# Mutating an antibody Fv against a DUF1292 protein from Gemella

The target is a DUF1292 domain-containing protein from Gemella, or possibly one domain of it: MISEKFKEYIFIDEENDIIKGRMVRYRFPNGYGASVIEGEDSYGLELLVLEFSESDYGDTATEFTDDVMGFIDDEELDEILERISRLGEDGKEDS

The starting binder is an antibody Fv: VH: EVQLVESGGGVVQPGGSLRLSCAASGFTFSFAAMHWVRQAPGKGLEWVSVIQYTGTRKYYADSVKGRFSISRDDSKNSLYLQMNSLRTEDTALYYCAKETGIYVDDGFSYYFFLEVWGQGTTVTVSS VL: QSVLTQPPSASGTPGQRVTISCSGSSSIFGRYGINWYQQLPGTAPKLLIYSDNKRPSGVPDRFSGSKSGTSASLAISGLQSEDEADYYCAALLDGGTGVFGGGTKLTVL

Backbone model:
Amino acid sequence: MISEKFKEYIFIDEENDIIKGRMVRYRFPNGYGASVIEGEDSYGLELLVLEFSESDYGDTATEFTDDVMGFIDDEELDEILERISRLGEDGKEDS
Amino acid sequence: EVQLVESGGGVVQPGGSLRLSCAASGFTFSFAAMHWVRQAPGKGLEWVSVIQYTGTRKYYADSVKGRFSISRDDSKNSLYLQMNSLRTEDTALYYCAKETGIYVDDGFSYYFFLEVWGQGTTVTVSS
Amino acid sequence: QSVLTQPPSASGTPGQRVTISCSGSSSIFGRYGINWYQQLPGTAPKLLIYSDNKRPSGVPDRFSGSKSGTSASLAISGLQSEDEADYYCAALLDGGTGVFGGGTKLTVL
């Protein structure tokens, strides 16, 4: 659940005793990020896409995505994080 | 609105091949796992295959393993099912289905299901 | 063979409460949420219930689900003629693989 490629963007890495598992949160320069969890009842890695418009902890990203992905393995995580880090690029215009 | 439109169905002899397509719109295709589900005439739903987000992880029902191949092209918002060595028991209406994940306010409870379905494309395998 | 077992049929009269059962292994029921789909004649399936007992937006509250042990139930209260359909229990398992029950044809008498 730690992406070596995107490790510098981690701003939270903590154990959660309620889920008996780990949560790692990523924040990218584009204003989006990801909350990645793996706990006792999770299905592989579970990922929530975050937006950092209202809080530094992150809120659900409602504009671009289905917000939640499951059944992820470590090999897929890097590619999914890459895609999140590029949200907004195709619609970005200089004005 | 999320829409899925299947195509590529037809009539083929046993041992033949068909390629099904599913055109998707209204959502971020690369963030969705995609499924094929089929229904033989007068029968129940049978899950066929899933392809995960990156396209590298794919799973199949035992009944189609080694004969069917699922793929996706995220640049075209399209899902595919290559069906080879077709048998009469593969005769069915084939649905494309989008997996949806949602969360609840606790930030740790996530749920997954097949939310959006196309209308299907018919495959008939007969001699 | 389906790993989720449903009765092949069920019936009721308008206004009645009916239940449709779904059973399976403890490995499925102890780990995975049970979803329910309605399929009206000639249409694609529609999600009614997810994660055992939750309703998506737009599904009337007369549809409810429950799970206990190795059994799940879909309950339909205030039965209406338009509820005549096929009903499937289902789950997404490891790797996101799917499974459907055999389906239950509900007849409104």
């Amino acid at each position: 659940m730690i992406s070596e490629k995107f490790k510098e963007y981690i701003f939270i890495d903590e154990e959660n005793d309620i889920i008996k598992g780990r949560m790692v949160r990523y924040r990218f320069p584009n204003g989006y990020g990801a909350s990645v969890i793996e706990g006792e009842d999770s299905y592989g890695l579970e990922l929530l896409v975050l937006e950092f418009s209202e809080s530094d902890y992150g809120d659900t990203a409602t504009e671009f995505t289905d917000d939640v992905m499951g059944f992820i393995d470590d090999e897929e995580l890097d590619e999914i994080l890459e895609r999140i880090s590029r949200l907004g690029e195709d619609g970005k215009e200089d004005s | 609105e999320v829409q899925l439109v299947e195509s590529g169905g037809g009539v083929v002899q046993p041992g033949g091949s068909l390629r099904l397509s599913c055109a998707a719109s209204g959502f971020t295709f690369s963030f969705a796992a995609m499924h094929w589900v089929r229904q033989a005439p007068g029968k129940g739903l049978e899950w066929v295959s899933v392809i995960q987000y990156t396209g590298t992880r794919k799973y199949y029902a035992d009944s189609v393993k080694g004969r069917f191949s699922i793929s996706r092209d995220d640049s075209k918002n399209s899902l595919y099912l290559q069906m080879n060595s077709l048998r009469t028991e593969d005769t069915a209406l084939y649905y494309c289905a989008k997996e949806t994940g949602i969360y609840v306010d606790d930030g740790f409870s996530y749920y997954f299901f097949l939310e959006v379905w196309g209308q299907g494309t018919t495959v008939t395998v007969s001699s | 063979q389906s790993v989720l077992t449903q009765p092949p049929s069920a019936s009721g009269t308008p206004g009645q409460r009916v239940t449709i059962s779904c059973s399976g292994s403890s490995s499925i029921f102890g780990r995975y949420g049970i979803n329910w789909y309605q399929q009206l004649p000639g249409t694609a399936p529609k999600l009614l219930i997810y994660s055992d007992n939750k309703r998506p937006s737009g599904v009337p509250d007369r549809f409810s689900g429950s799970k206990s042990g190795t059994s799940a139930s879909l309950a339909i209260s205030g039965l209406q003629s338009e509820d005549e359909a096929d009903y499937y229990c289902a789950a997404l398992l490891d790797g996101g693989t799917g499974v459907f029950g055999g389906g239950t044809k509900l007849t409104v008498l």

The site centres on the target loop from F64 to D73, which mixes hydrophobic and acidic residues. It is flanked by a helical face carrying E76, I80 and R83, and by strand residues such as I37 and E46. The heavy-chain CDRs make most of the starting contacts.

Binder residues carry the prefix H: (heavy) or L: (light), target residues have none, and numbering is sequential along each chain. All structures and binding effects here are model predictions, so experiments might show something different.

1. H:Y103R and H:F112Y, made together in CDR-H3, are predicted to boost binding over the starting design. The arginine keeps the tyrosine's hydrogen bond to T60 and its contact with L48, but leaves V68. H:Y112 lies against Y43, E46, V68, G70 and F71, giving up M69 and adding a hydrogen bond to E46. Elsewhere, H:T54 gains one to E76. Both a positive charge and a hydroxyl plausibly suit this acidic surface, though their effects cannot be separated. Both mutations are carried forward.

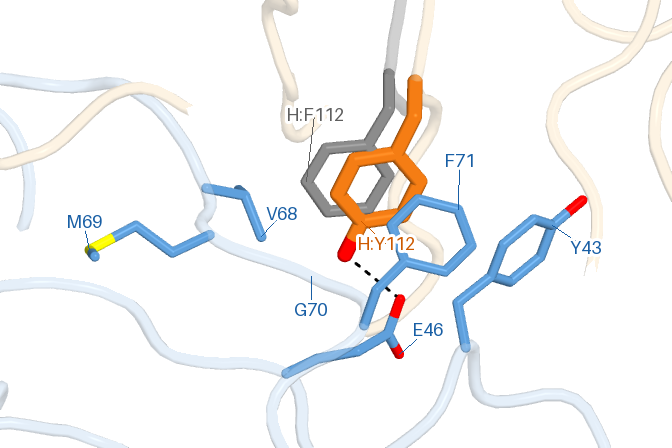
H:F112Y near Y43, E46 and F71, with the old side chain in gray, the new one in orange and target residues in blue. Each close-up shows one of several predicted models, with close polar atoms joined by dashes; the text counts only contacts that most of the models share.

2. With H:Y110W in CDR-H3, predicted binding is about the same as for the best design so far. Tryptophan covers I37, E46 and V68 as tyrosine does, and extends to L47 and L48. The larger ring fits, but the extra coverage brings no evident benefit, so tyrosine stays.

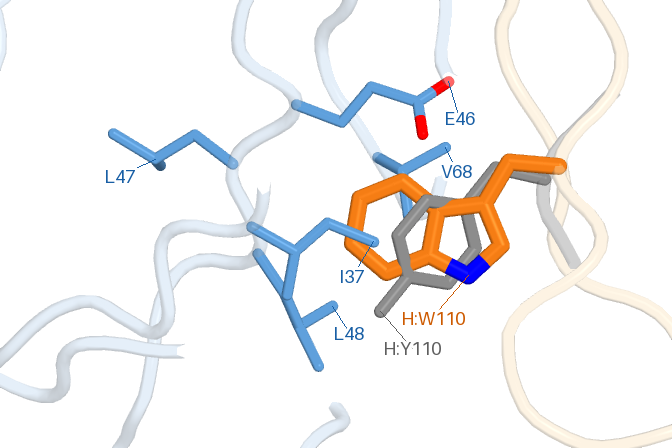
H:Y110W with target residues I37, E46, L47, L48 and V68.

3. H:F31I, in CDR-H1, is predicted to diminish binding sharply and is dropped. Phenylalanine spans from T65 and M69 in the loop to R83, I84 and L87. Isoleucine reaches only T65 and M69, and the neighbouring H:S30 loses its close fit against R83. Being hydrophobic is apparently not enough here: the patch seems to need the ring's length and breadth.

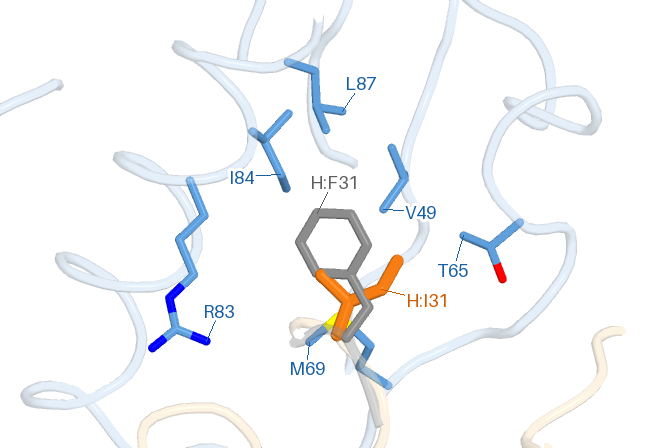
H:F31I among T65, M69, R83, I84 and L87.

4. H:Y112K leaves predicted binding essentially unchanged. Of the tyrosine's partners, lysine retains only F71, and the hydrogen bond to E46 disappears. However, H:R103 now forms a salt bridge with E46 and touches I37, which may offset this and a few losses elsewhere. E46 seems able to take its partner from either position. The design keeps H:Y112.

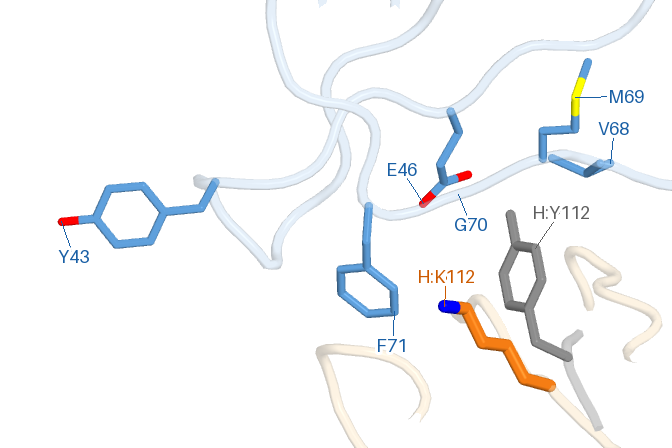
H:Y112K beside Y43, E46, V68 and F71.

5. Shrinking another CDR-H3 residue with H:F108L makes little difference to predicted binding. Phenylalanine rests on I19 and M23, whereas leucine meets only I19. The M23 contact therefore looks dispensable, and a ring does not seem essential here. The mutation is not kept.

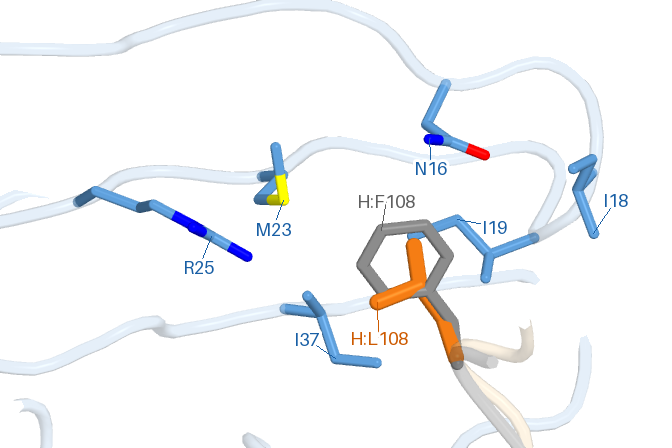
H:F108L near I18, I19 and M23.

6. The pair H:Y53D and H:Y110M is predicted to diminish binding greatly. In CDR-H2, H:Y53 normally nestles against M69, I72 and I80, hydrogen-bonds to the G70 backbone and uses its own backbone to bond to R83. H:Y110 covers I37, E46 and V68. The mutant cannot be placed reliably on the target, so its contacts are unknown. Aspartate would be a poor match for that hydrophobic cluster, but the loss of either ring could be responsible. Both tyrosines remain.

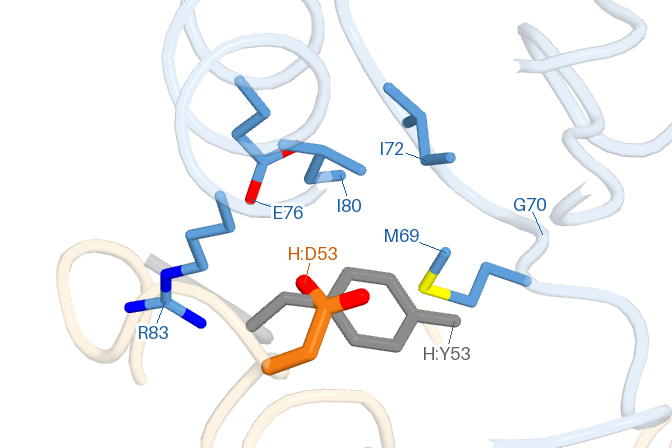
H:Y53D with M69, G70, I72, I80 and R83.

7. For H:G101R in CDR-H3, the prediction is greatly diminished binding. The glycine makes a backbone-to-backbone hydrogen bond with V68, which brings the two chains very close. With arginine, no dependable binding position emerges. There may be no room for a long side chain, or the loop may need a conformation that glycine adopts more easily. Glycine is retained.

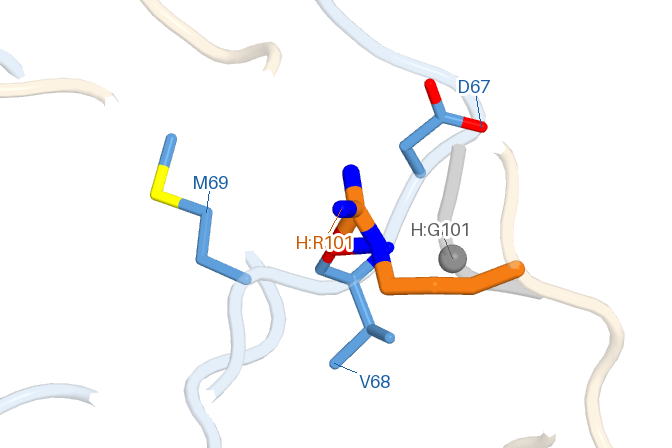
H:G101R next to D67, V68 and M69.

8. H:D105E has no appreciable effect on predicted binding and is set aside. Neither residue makes a lasting contact with the target from this part of CDR-H3, so lengthening the side chain while keeping its charge presumably changes little.

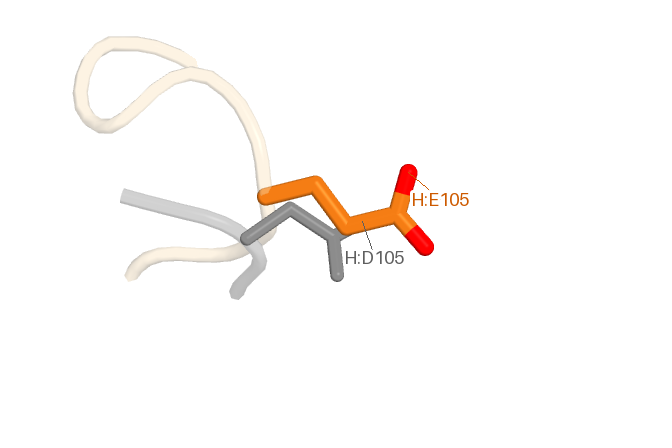
H:D105E, with no target residue close enough to be drawn.

9. In CDR-L1, L:G33D is predicted to boost binding, and it joins the best design so far. Glycine and aspartate make the same backbone hydrogen bond to Y43, so the contacts do not explain the gain. An effect on the loop's shape or flexibility is possible, but that is a guess.

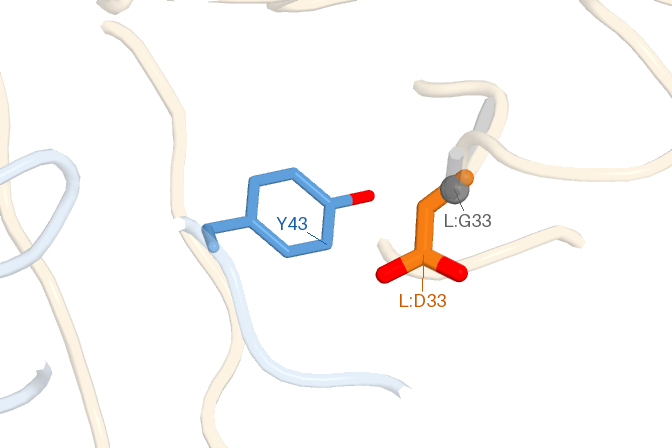
L:G33D beside target residue Y43.

10. L:L92W, in CDR-L3, is predicted to diminish binding. Leucine only grazes Y43 and F71, and tryptophan gets no better hold on them. Meanwhile H:E99 loses contact with F71, and L:D33 loses its backbone hydrogen bond to Y43. The bulky ring may displace its neighbours without contributing anything itself, and leucine stays.

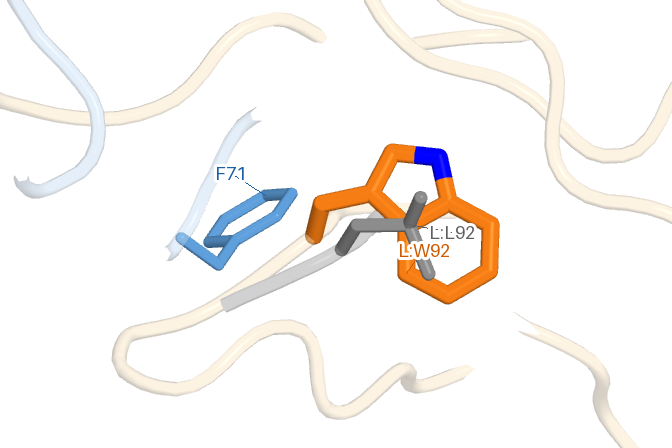
L:L92W near target residue F71.

11. Combining H:T56W in CDR-H2 with L:Y32F in CDR-L1 leaves predicted binding about level. Threonine just brushes E76, while tryptophan lies across E75, E76 and E79. L:F32 contacts Y43 as the tyrosine does. Covering charged glutamates with a largely nonpolar ring may be worth little, although the two mutations could also be cancelling out. Neither is adopted.

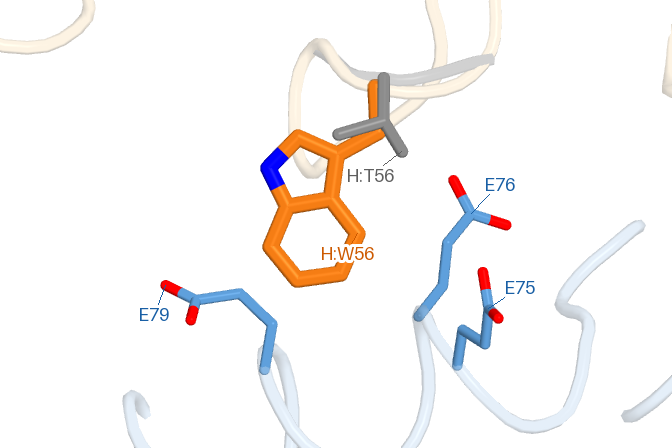
H:T56W alongside E75, E76 and E79.

12. The CDR-H2 mutation H:Q52R is predicted to boost binding. Glutamine sits at the edge of contact with G70, F71 and E76, whereas the longer arginine hydrogen-bonds to the G70 backbone and leans on F71. Across the interface, L:R31 gains hydrogen bonds to the backbones of D41 and S42, and replaces L:D33 in bonding to Y43. H:T54 loses its bond to E76, and H:E99 slips off F71. The gain may reflect both the arginine's direct grip and this wider resettling. H:R52 is carried forward.

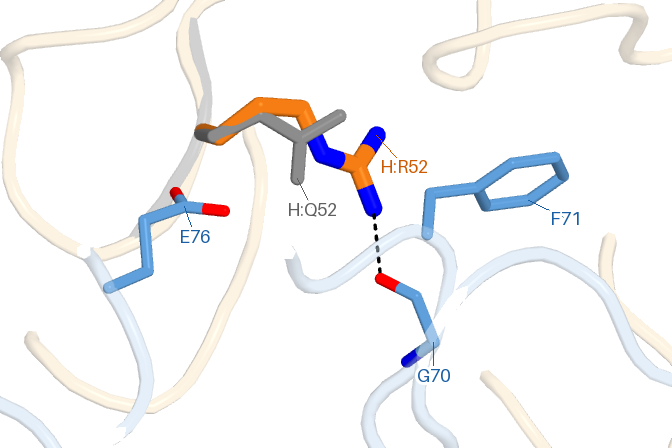
H:Q52R with G70, F71 and E76.

13. Together, H:T54R and H:E99I are predicted to diminish binding. H:T54 sits against E76 and E79, which might seem to invite a positive charge, but the arginine ends up near the like-charged R83. H:S30 loses its hold on R83, and H:R52 trades its G70 bond for the F71 backbone and salt bridges with D73 and E76. H:I99 rests on F71, which the glutamate only skims. Repulsion from R83 is a plausible cause, though neither mutation is tested alone. Both are discarded.

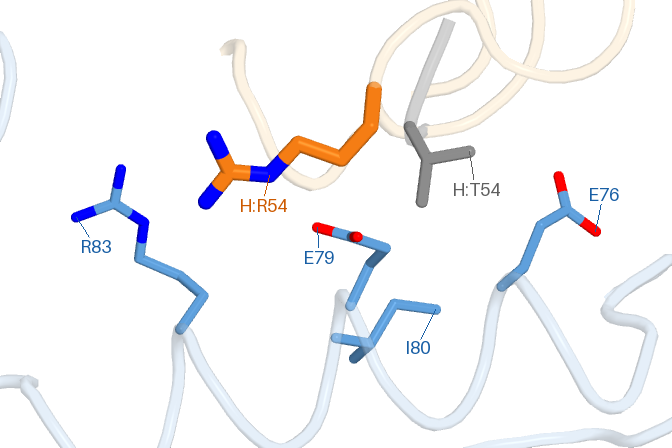
H:T54R near E76, E79, I80 and R83.

14. Predicted binding holds steady with H:F108Y. Tyrosine keeps I19 and M23 and adds I18, while L:R31 loses its bonds to D41 and S42 and its close fit against Y43. As with leucine, the position seems tolerant provided I19 is covered. Phenylalanine remains.

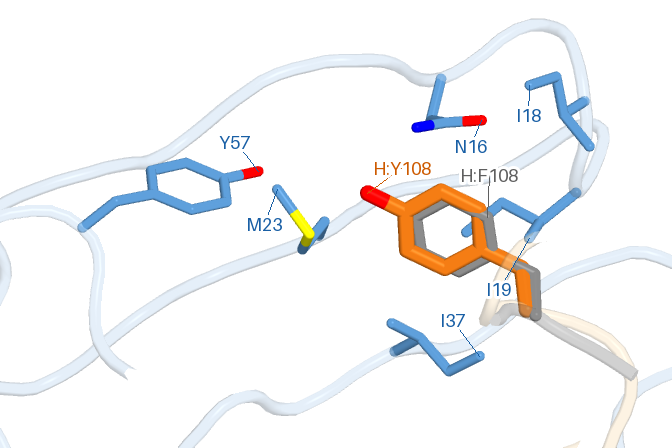
H:F108Y with N16, I18, I19 and M23.

15. H:Y112V also leaves predicted binding much as it is. Valine touches only Y43 and F71. As in the lysine variant, H:R103 forms a salt bridge with E46 and contacts I37, this time giving up its bond to T60. Two very different replacements now suggest that the tyrosine is dispensable, at least with H:R103 available. Valine offers no advantage and is not kept.

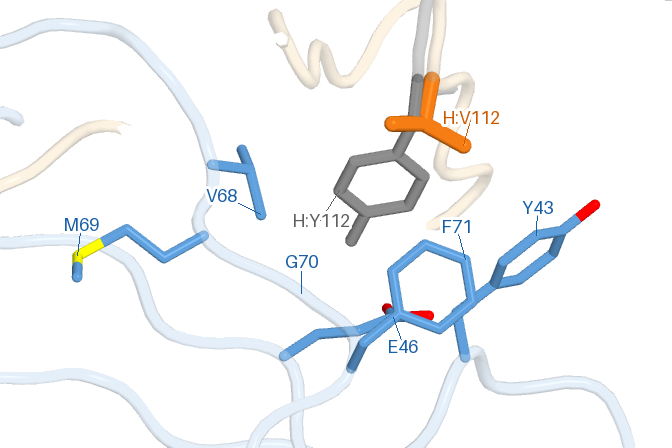
H:Y112V beside Y43, E46, V68 and F71.

16. Two CDR-H3 mutations, H:K98N and H:F108M, are together predicted to diminish binding. Lysine forms a salt bridge with D67, whereas the shorter, neutral asparagine finds no stable partner. Methionine keeps I19 and exchanges M23 for I18. Since H:108 tolerates leucine and tyrosine, the lost salt bridge is the likelier cause, though it is not isolated. The pair is dropped.

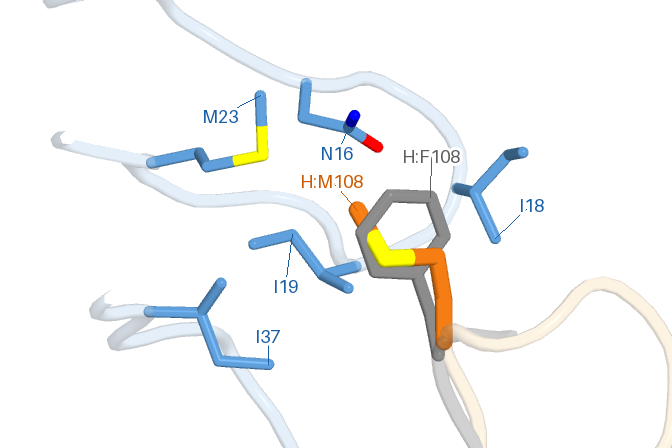
H:F108M near I18, I19 and M23.

17. Pairing H:R52L with H:Y112V is predicted to diminish binding, and neither is kept. Leucine cannot make the arginine's side-chain hydrogen bond to G70, and it leaves F71 to sit against the acidic E76. Valine again touches only Y43 and F71. Because H:Y112V alone is neutral in the same design, the decline points to H:R52L.

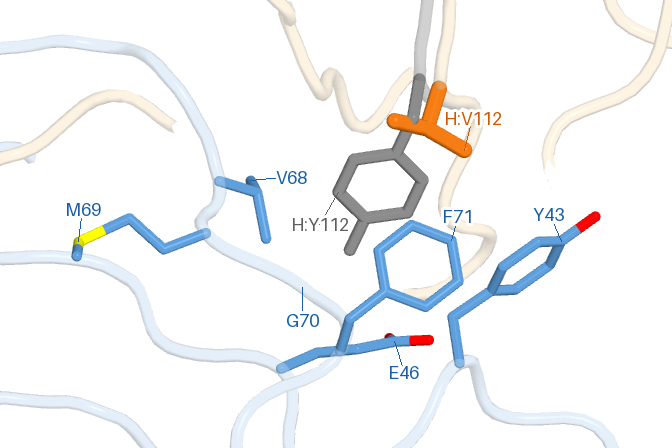
H:Y112V with Y43, E46, G70 and F71.

The best design overall comes from trial 12 and carries H:Q52R, H:Y103R, H:F112Y and L:G33D. It is predicted to bind far better than the start, with a confidently modelled interface.

Its sequence is: VH: EVQLVESGGGVVQPGGSLRLSCAASGFTFSFAAMHWVRQAPGKGLEWVSVIRYTGTRKYYADSVKGRFSISRDDSKNSLYLQMNSLRTEDTALYYCAKETGIRVDDGFSYYYFLEVWGQGTTVTVSS VL: QSVLTQPPSASGTPGQRVTISCSGSSSIFGRYDINWYQQLPGTAPKLLIYSDNKRPSGVPDRFSGSKSGTSASLAISGLQSEDEADYYCAALLDGGTGVFGGGTKLTVL

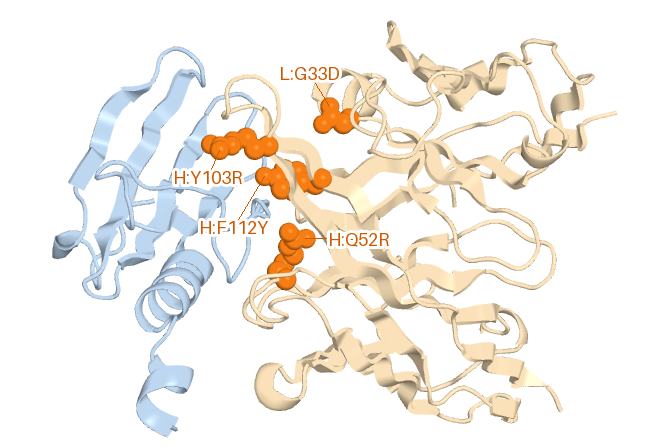
The final complex, with the target in pale blue, the binder in pale orange and the side chains that differ from the start as orange spheres.

For this target, the predictions favor a close fit along the F64 to D73 loop and the helix beside it. That means a broad aromatic at H:31 reaching from M69 to L87, glycine at H:101 against V68, and arginine at H:52 bonding to G70. The tyrosines at H:53 and H:110 cover hydrophobic patches and are worth preserving, though they are only removed as a pair, and tryptophan also serves at H:110.

Positive side chains appear useful where they have a specific partner: H:R57 with D73 and E76, H:K98 with D67, and H:R103 with T60 or E46. The light chain holds the D41 to Y43 stretch through L:R31 and L:Y32, and aspartate is favored over glycine at L:33 for reasons that remain unclear. H:105, H:108 and H:112 allow some variation.

The predictions argue against a smaller side chain at H:31, bulk at H:101 or L:92, a nonpolar residue at H:52 and, more tentatively, a positive charge close to R83. Simply covering more of the target does not reliably boost predicted binding.